# Designing a minibinder against a bS18 acetyltransferase

The target is a [ribosomal protein bS18]-alanine N-acetyltransferase from the bacterial candidate phyla. The site is a surface made mostly of beta strands, with a little neighbouring loop.

Target sequence: MLREIIIRPMHIDDLDRVYKLEMKLFPNPWPKSFFENDIRSQDAIAFVVEYQGSIIGYSLSSFVNAGFHITNIAIDKEYQRQGIASTLMQKLENIATENSCHYIYLEVRTNNTAAIDLYKSLGYDILFKRRYYYIDGDDAYVMDKELE

Starting minibinder, 84 residues: MKLTPKELILKIINSNEEEKKKLIDELYELLKKKHDGNIEKVQDEMGDLYLDLIDEVGGDVEKLEKIYSILMRVGRLFMKELKN

Predicted structure:
């Protein structure tokens, strides 16, 4: 049930809470320094999702040539399947379009059927597979959506 | 006379945009013929090609980004054909 969520730029003061969520959600969490580097980068867009004063999600993305690359996106388990990820994705797509990107793309575990279904419903297509993309040996699909 | 998919990708990364478009179409047709249009087998081979090319370009980030872009463009050609 989606109510009053706030999507805002990630700030350095958010890092401890974001990293705690990263450790909760992923078996191989990114180092905290990757989040910090993105906050400082001009080519990167980092967001947090707030609900009732709590950070319940985040995204990391960057401009890469004519593309907009979503490198990390997460919603806390208790808030999943409520349209929050879709709302965040639409905001990222708007930013990519406003910055003249030709496409937006991401990698997703081949067995993450829920995320794949979400991305397909948003107009993303599976383009190819990355072998052993994840540190645990899982493959990823590369999915993208062309932007006008 | 004919280049392998790997050799073709290496040629594409060194090409101008007009030549790149022609060579990407050639790569698309080669992979389509090789797998009788089976997109899942093409997607698997493109993954194998990317993994093999990491070794070939020695971690050169700029070249890897170009290879990623080439593979995405080939994938889009397949998806556009499926939607016809």
């Amino acid at each position: 049930m989606l109510r009053e969520i706030i999507i805002r730029p990630m700030h350095i003061d958010d890092l401890d809470r974001v990293y705690k969520l990263e450790m909760k959600l992923f078996p191989n969490p990114w180092p905290k320094s990757f989040f910090e580097n993105d906050i400082r980068s001009q080519d990167a867009i980092a967001f947090v999702v707030e609900y009732q004063g709590s950070i319940i999600g985040y995204s990391l993305s960057s401009f890469v040539n004519a593309g907009f690359h979503i490198t990390n996106i997460a919603i806390d388990k208790e808030y999943q399947r409520q349209g929050i990820a879709s709302t965040l994705m639409q905001k990222l797509e708007n930013i990519a379009t406003e910055n003249s990107c030709h496409y937006i793309y991401l990698e997703v575990r081949t067995n993450n059927t829920a995320a794949i279904d979400l991305y397909k419903s948003l107009g993303y297509d599976i383009l190819f597979k990355r072998r052993y993309y994840y540190i645990d040996g899982d493959d990823a699909y590369v999915m993208d959506k062309e932007l006008e | 006379m004919k280049l392998t998919p790997k050799e073709l990708i290496l040629k594409i990364i060194n090409s101008n945009e007009e030549e790149k478009k022609k060579l990407i179409d050639e790569l698309y047709e080669l992979l389509k013929k090789k797998h009788d249009g089976n997109i899942e087998k093409v997607q698997d081979e493109m993954g194998d090609l990317y993994l093999d090319l990491i070794d070939e370009v020695g971690g050169d980030v700029e070249k890897l980004e170009k290879i990623y872009s080439i593979l995405m463009r080939v994938g889009r050609l397949f998806m556009k054909e499926l939607k016809n």

The site includes the target's aromatic Tyr103, Tyr105 and Phe128, basic Lys129, Arg130 and Arg131, and acidic Asp125, Asp144 and Glu146. The binder meets it with helices 3 and 4.

Every structure and binding effect here is computed, not measured. Each trial makes one or more swaps in the working design, the best binder so far, and is compared with it.

## S69W and G75W

Evaluated together, S69W and G75W are predicted to hurt binding badly. The binder's Ser69 and Gly75, both on helix 4, only graze the target's Tyr103 and Leu127, respectively. With tryptophans in their place, no reliable complex emerges. Two big rings may simply not fit, and the starting design stays.

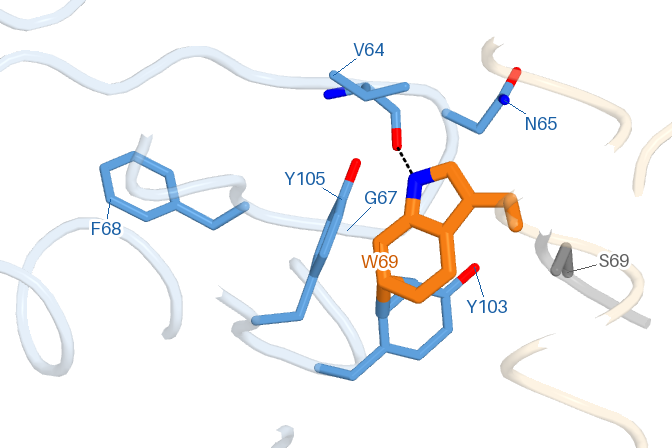
S69W beside the target's Val64, Asn65 and Tyr103, with the old side chain gray, the new one orange and target residues blue. The close-ups each come from a single predicted structure, whose polar contacts are dashed; some don't hold up in repeat predictions, and the text doesn't count them.

## S69E

In the S69E variant, the predicted bond with the target is stronger than in the working design. Where serine hardly reaches the target's Tyr103, glutamate hydrogen-bonds to both Tyr103 and Asn65. Its longer side chain probably brings acceptor oxygens within range of these polar groups. S69E carries forward.

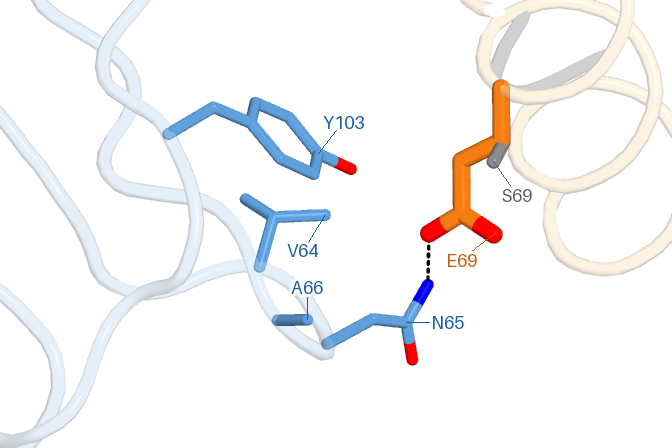
S69E with the target's Val64, Asn65 and Tyr103.

## D44E and E69P

With D44E and E69P, the binder is expected to hold the target far less firmly. On helix 3, Glu44 keeps aspartate's salt bridge to the target's Lys129 but no longer rests against Arg131. Proline loses the hydrogen bonds at position 69 and may distort helix 4, where the binder's Met72 slips off the target's Phe128 and Val142. Neither swap is kept.

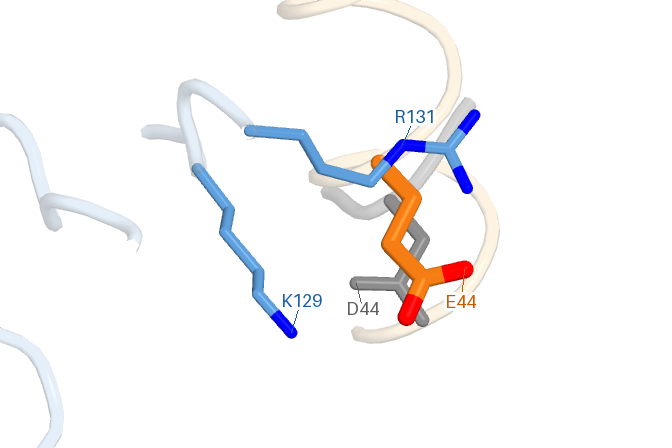
D44E with the target's Lys129 and Arg131.

## Q43E, D44N and L51I

Basically, Q43E, D44N and L51I push predicted binding sharply downward. The binder's Gln43 hydrogen-bonds to the backbone of the target's Ile126 and Lys129 and lies against Leu127 and Phe128. Glutamate, which lacks the amide's hydrogen-bond donor, retains only the Phe128 contact. Asn44 trades the Lys129 salt bridge for a hydrogen bond, and Ile51 loses leucine's contact with the target's Tyr132. All three helix 3 swaps are dropped.

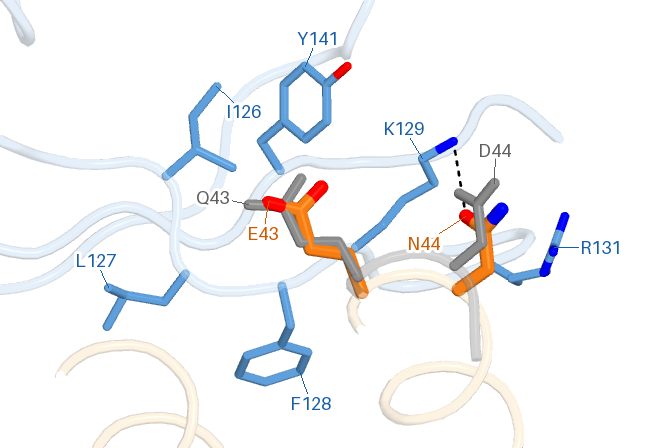
Q43E and D44N with the target's Ile126 through Lys129, and Arg131.

## Q43N and L71Q

Q43N and L71Q, assessed as a pair, hurt computed binding severely. The complex is too uncertain to read new contacts from. Asparagine may be too short to reach the target's backbone as Gln43 does, while Gln71 puts a polar group where the binder's leucine covers the target's Phe128. Both are discarded.

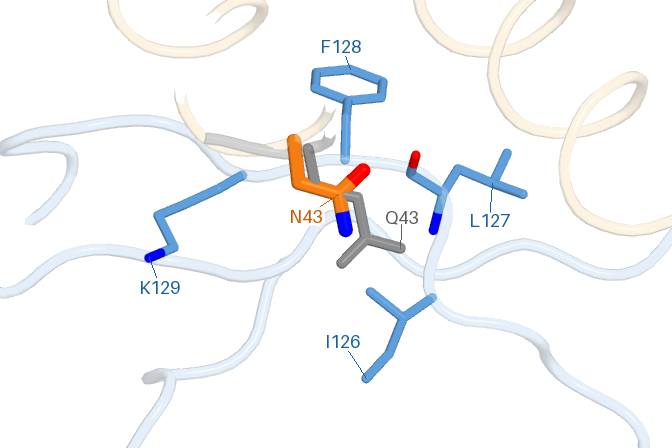
Q43N with the target's Ile126, Leu127, Phe128 and Lys129.

## M46I

The M46I variant has a weaker modelled bond with the target than the working design. On helix 3, isoleucine sits against the target's Phe128 just as methionine does, but the binder's Met72 loses touch with that ring. The stiffer, branched side chain may disturb the packing nearby. The working design keeps Met46.

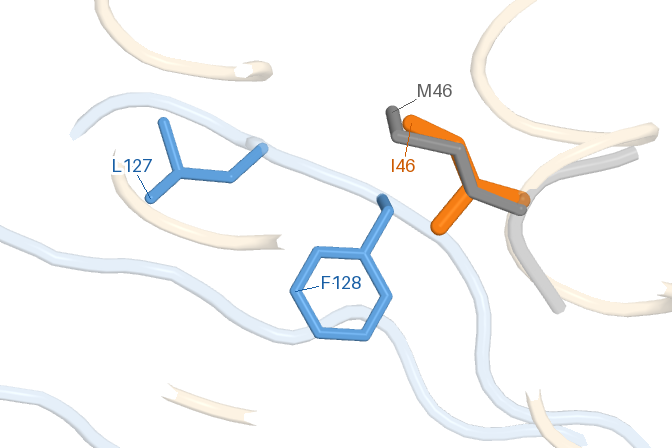
M46I with the target's Leu127 and Phe128.

## D44N, D48E and M72A

With D44N, D48E and M72A, the binder's predicted grip is much looser. Its Met72 nestles among the target's Tyr103, Tyr105, Leu127, Phe128 and Val142, whereas alanine only skims Leu127 and Phe128, probably leaving a gap. Asn44 again gives up the salt bridge to the target's Lys129, though Glu48 preserves the one to Arg131. The binder's Tyr68 also loses its hydrogen bond to the target's Glu107. The set is rejected.

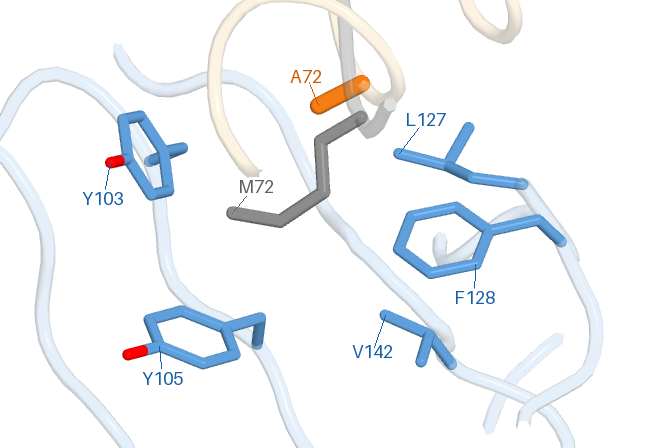
M72A with the target's Tyr103, Tyr105, Leu127, Phe128 and Val142.

## Q43A, L71I and R76Q

Together, Q43A, L71I and R76Q send expected binding steeply downward. No dependable pose results, so only the old contacts offer clues. Alanine cannot make Gln43's side-chain hydrogen bond, and isoleucine reshapes the surface facing the target's Phe128. Neutral glutamine cannot replace the salt bridge from the binder's Arg76, on helix 4, to the target's Asp144. None is retained.

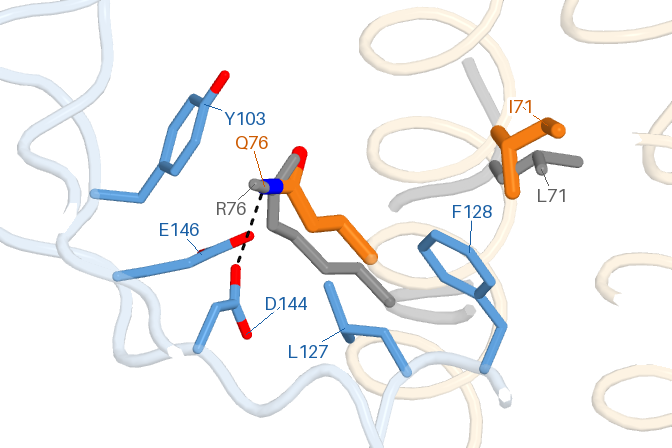
R76Q and L71I with the target's Tyr103, Leu127, Phe128, Asp144 and Glu146.

## D48N, E69K and M72Y

When D48N, E69K and M72Y are evaluated, they greatly harm predicted binding. The binder has no well-defined placement. Asn48 removes the charge that pairs with the target's Arg131, Lys69 reverses the charge beside Asn65 and Tyr103, and Tyr72 puts a rigid ring in flexible methionine's place. Any of these could contribute, and all are dropped.

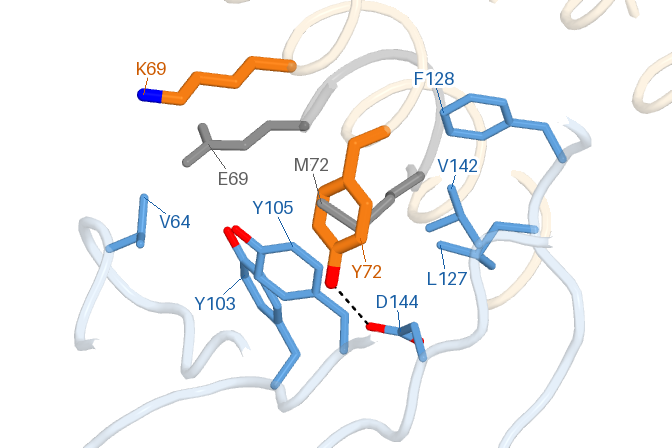
M72Y and E69K with target residues including Val64, Tyr103, Tyr105 and Phe128.

## M79F and K80Q

In the variant with M79F and K80Q, the computed bond is far weaker than in the working design. Further along helix 4, Phe79 keeps methionine's contact with the target's Asp125 and adds Leu127. Gln80, however, loses lysine's salt bridge to the target's Glu146. The missing charge may outweigh the extra packing, or the ring itself may fit poorly. Neither swap stays.

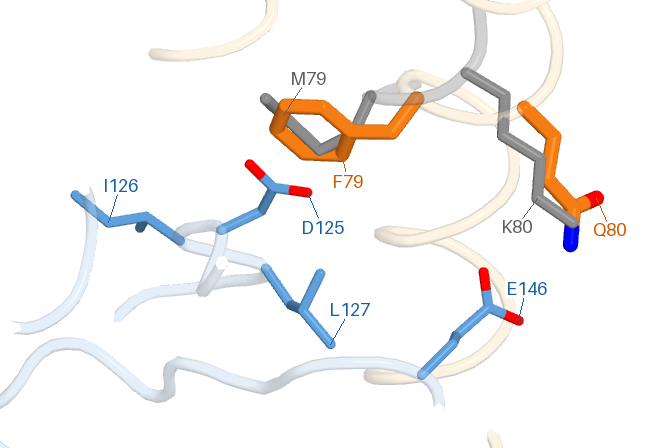
M79F and K80Q with the target's Asp125, Leu127 and Glu146.

## D44Y, E69L and R76L

With D44Y, E69L and R76L, the binder is predicted to hold on much less firmly. Its position on the target becomes uncertain. Each swap replaces a charged residue with a greasier one, removing groups that pair with the target's Lys129, with Asn65 and Tyr103, and with Asp144, respectively. Hydrophobic bulk seems a poor substitute here, and the working design stands.

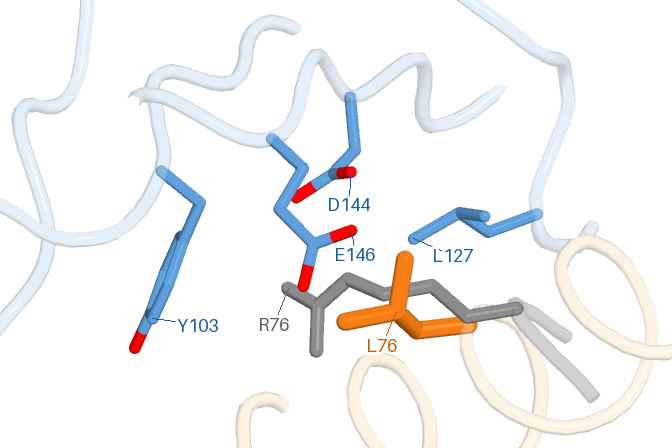
R76L with the target's Tyr103, Leu127, Asp144 and Glu146.

## E65R and E69N

Basically, E65R and E69N move modelled binding downward. The binder's Glu65, on helix 4, leans on the target's Val64, while arginine finds no lasting partner. The shorter Asn69 still hydrogen-bonds to the target's Tyr103 but not to Asn65. Either loss could account for the decline, and both swaps are set aside.

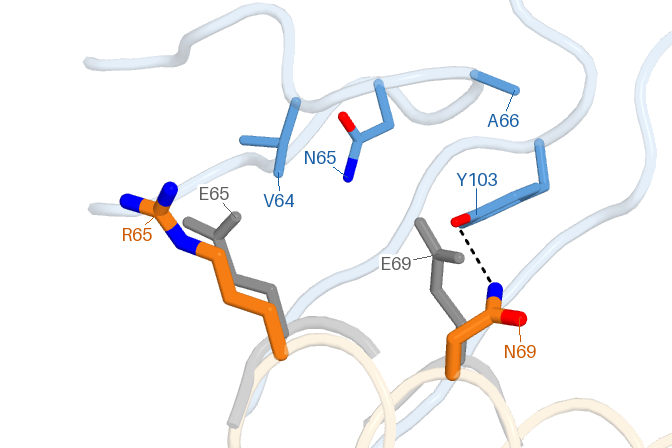
E69N and E65R with the target's Val64, Asn65 and Tyr103.

## M72Q

Tested alone, M72Q is predicted to hurt binding. Glutamine is about as long as methionine, yet it keeps only the contact with the target's Leu127, losing Tyr103, Tyr105, Phe128 and Val142. This patch apparently prefers a nonpolar side chain to an amide, which would rather be hydrated. Met72 stays.

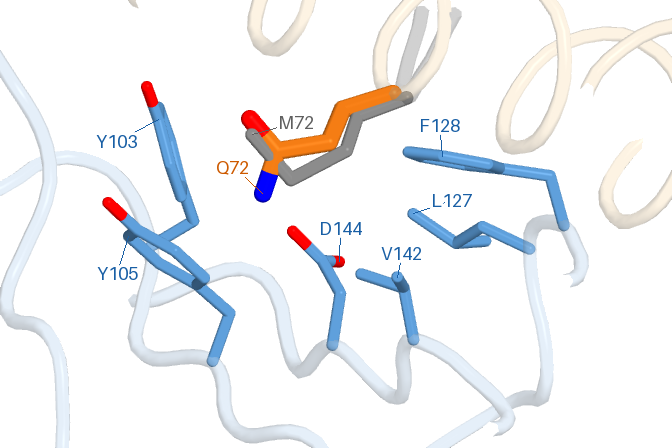
M72Q with the target's Tyr103, Tyr105, Leu127, Phe128 and Val142.

## M46I and L51E

The variant carrying M46I and L51E has a stronger predicted bond than the working design. Glu51 exchanges leucine's contact with the target's Tyr132 for a salt bridge to Arg130. Ile46 again lies against the target's Phe128 while the binder's Met72 leaves it, and the binder's Gly47 loses a backbone hydrogen bond to the target's Lys129.

Because M46I alone lowers predicted binding in the same background, the gain points to L51E, probably through its new charge pair. Both swaps carry forward.

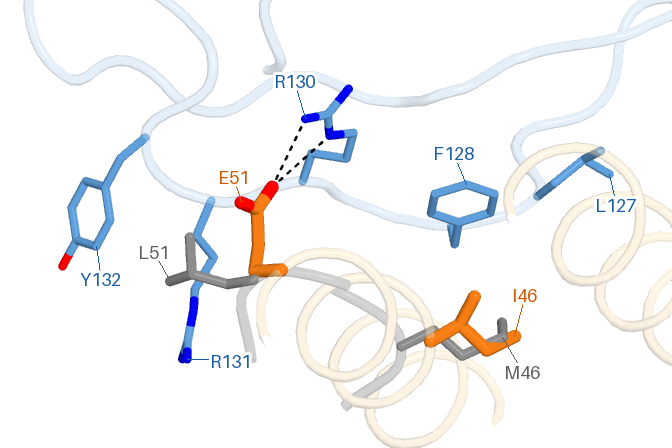
M46I and L51E with the target's Phe128, Arg130 and Tyr132.

## Q43D and G47L

With Q43D and G47L, the binder's expected hold is far looser. No trustworthy arrangement of the two proteins appears. Aspartate lacks Gln43's reach and its side-chain donor. The binder's Gly47 just brushes the target's Phe128 and Lys129, so leucine might wedge helix 3 away from the strand. Both are discarded.

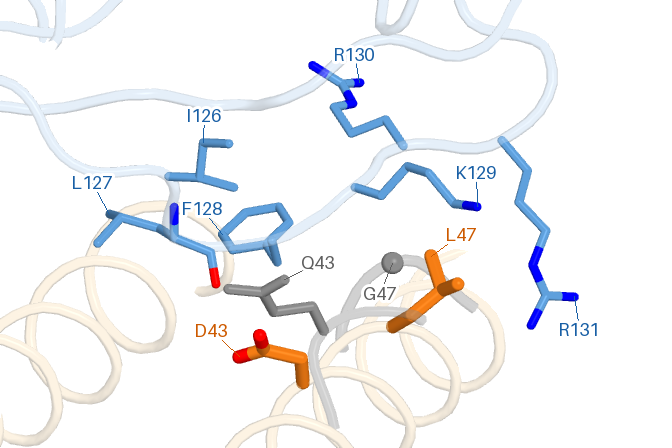
Q43D and G47L with the target's Ile126 through Arg131.

## E69D, L71I and R76K

In short, E69D, L71I and R76K drive predicted binding far downward. The swaps look conservative, yet they leave the pose unresolved. Asp69 shortens the reach toward the target's Tyr103, Ile71 moves a branch beside Phe128, and Lys76 lacks the broad, flat group that arginine offers Asp144. Shape may matter as much as charge, but no single swap can be blamed. None is kept.

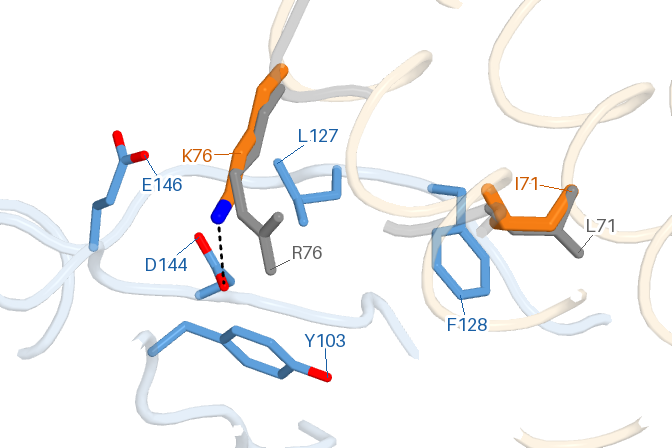
R76K and L71I with the target's Tyr103, Leu127, Phe128, Asp144 and Glu146.

## M1S, E65Q and M79V

Evaluated as a set, M1S, E65Q and M79V help computed binding. Binder position 1, in a loop, has no lasting target contact either way. Gln65 still meets the target's Val64, and Val79 still meets Asp125, so the swaps' own contacts don't explain the gain.

Elsewhere, the binder's Arg76 adds a salt bridge to the target's Glu146, and Glu69 regains its hydrogen bond to the target's Asn65, while both move off Tyr103. Helix 4 may be settling a little differently. All three swaps carry forward.

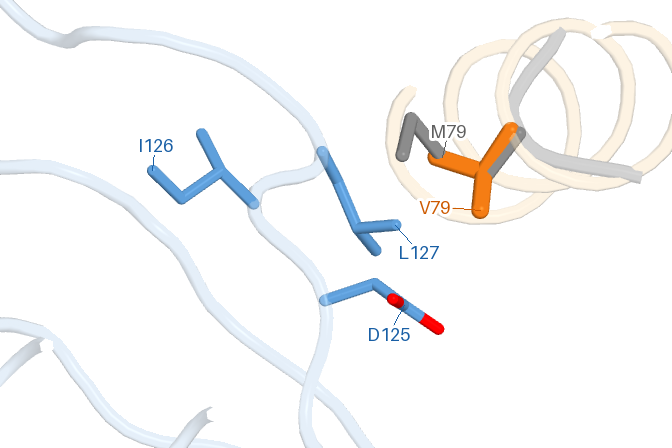
M79V with the target's Asp125, Ile126 and Leu127.

## E51Y and G75W

In the variant with E51Y and G75W, the predicted bond is much weaker than in the working design. There is no credible complex to inspect. Tyr51 cannot form glutamate's salt bridge to the target's Arg130, and Trp75 may again crowd the space beside Leu127. Both are dropped.

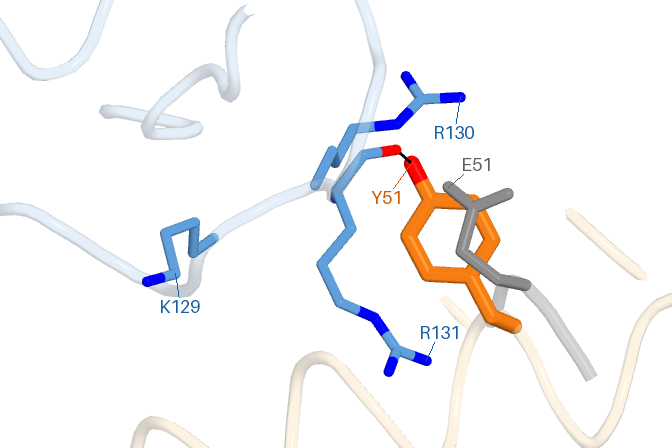
E51Y with the target's Lys129, Arg130 and Arg131.

## The final design

The best design overall carries M1S, M46I, L51E, E65Q, S69E and M79V. It is predicted to bind far better than the start, and its interface is modelled with confidence.

Final sequence: SKLTPKELILKIINSNEEEKKKLIDELYELLKKKHDGNIEKVQDEIGDLYEDLIDEVGGDVEKLQKIYEILMRVGRLFVKELKN

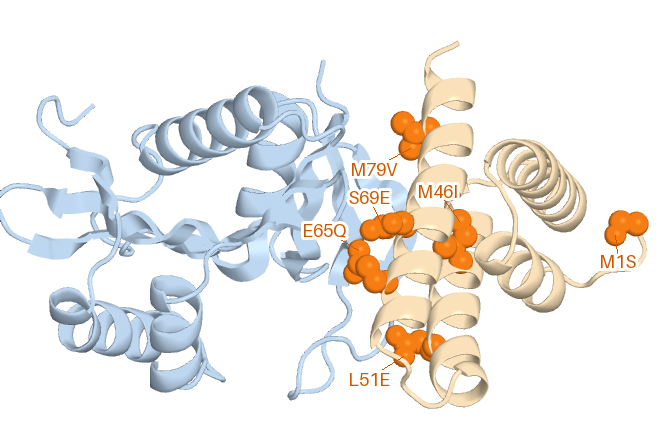
The whole final complex, with the target pale blue, the binder pale orange and side chains that differ from the start as orange spheres.

## What this target wants

The predictions favor a hydrophobic centre flanked by matched charges. At that centre, the binder's Met72 lies among the target's Tyr103, Tyr105, Leu127 and Val142, and seems to need a long, flexible, nonpolar side chain. The binder's Leu71 and Ile46 cover the target's Phe128, although methionine is preferred at 46 when that swap is tested alone. The binder's Tyr68, never varied, spans the target's Tyr105, Phe128, Arg130 and Val142 and hydrogen-bonds to Glu107.

On helix 3, the predictions favor glutamine at 43 to engage the target's backbone, and acids at 44, 48 and 51 to meet its Lys129, Arg131 and Arg130. On helix 4, they favor glutamate at 69, within reach of the target's Asn65 and Tyr103. Further along, the binder's basic Arg76, Lys80 and Lys83 answer the target's Asp144, Glu146 and Asp125.

The computed results argue against a polar residue at 72, proline within helix 4, bulk at the binder's Gly47 and Gly75, replacing Gln43, and neutralizing salt bridges. Apart from the warning at 72, these rest on swaps made in combination, so they are firmer as a pattern than for any single position.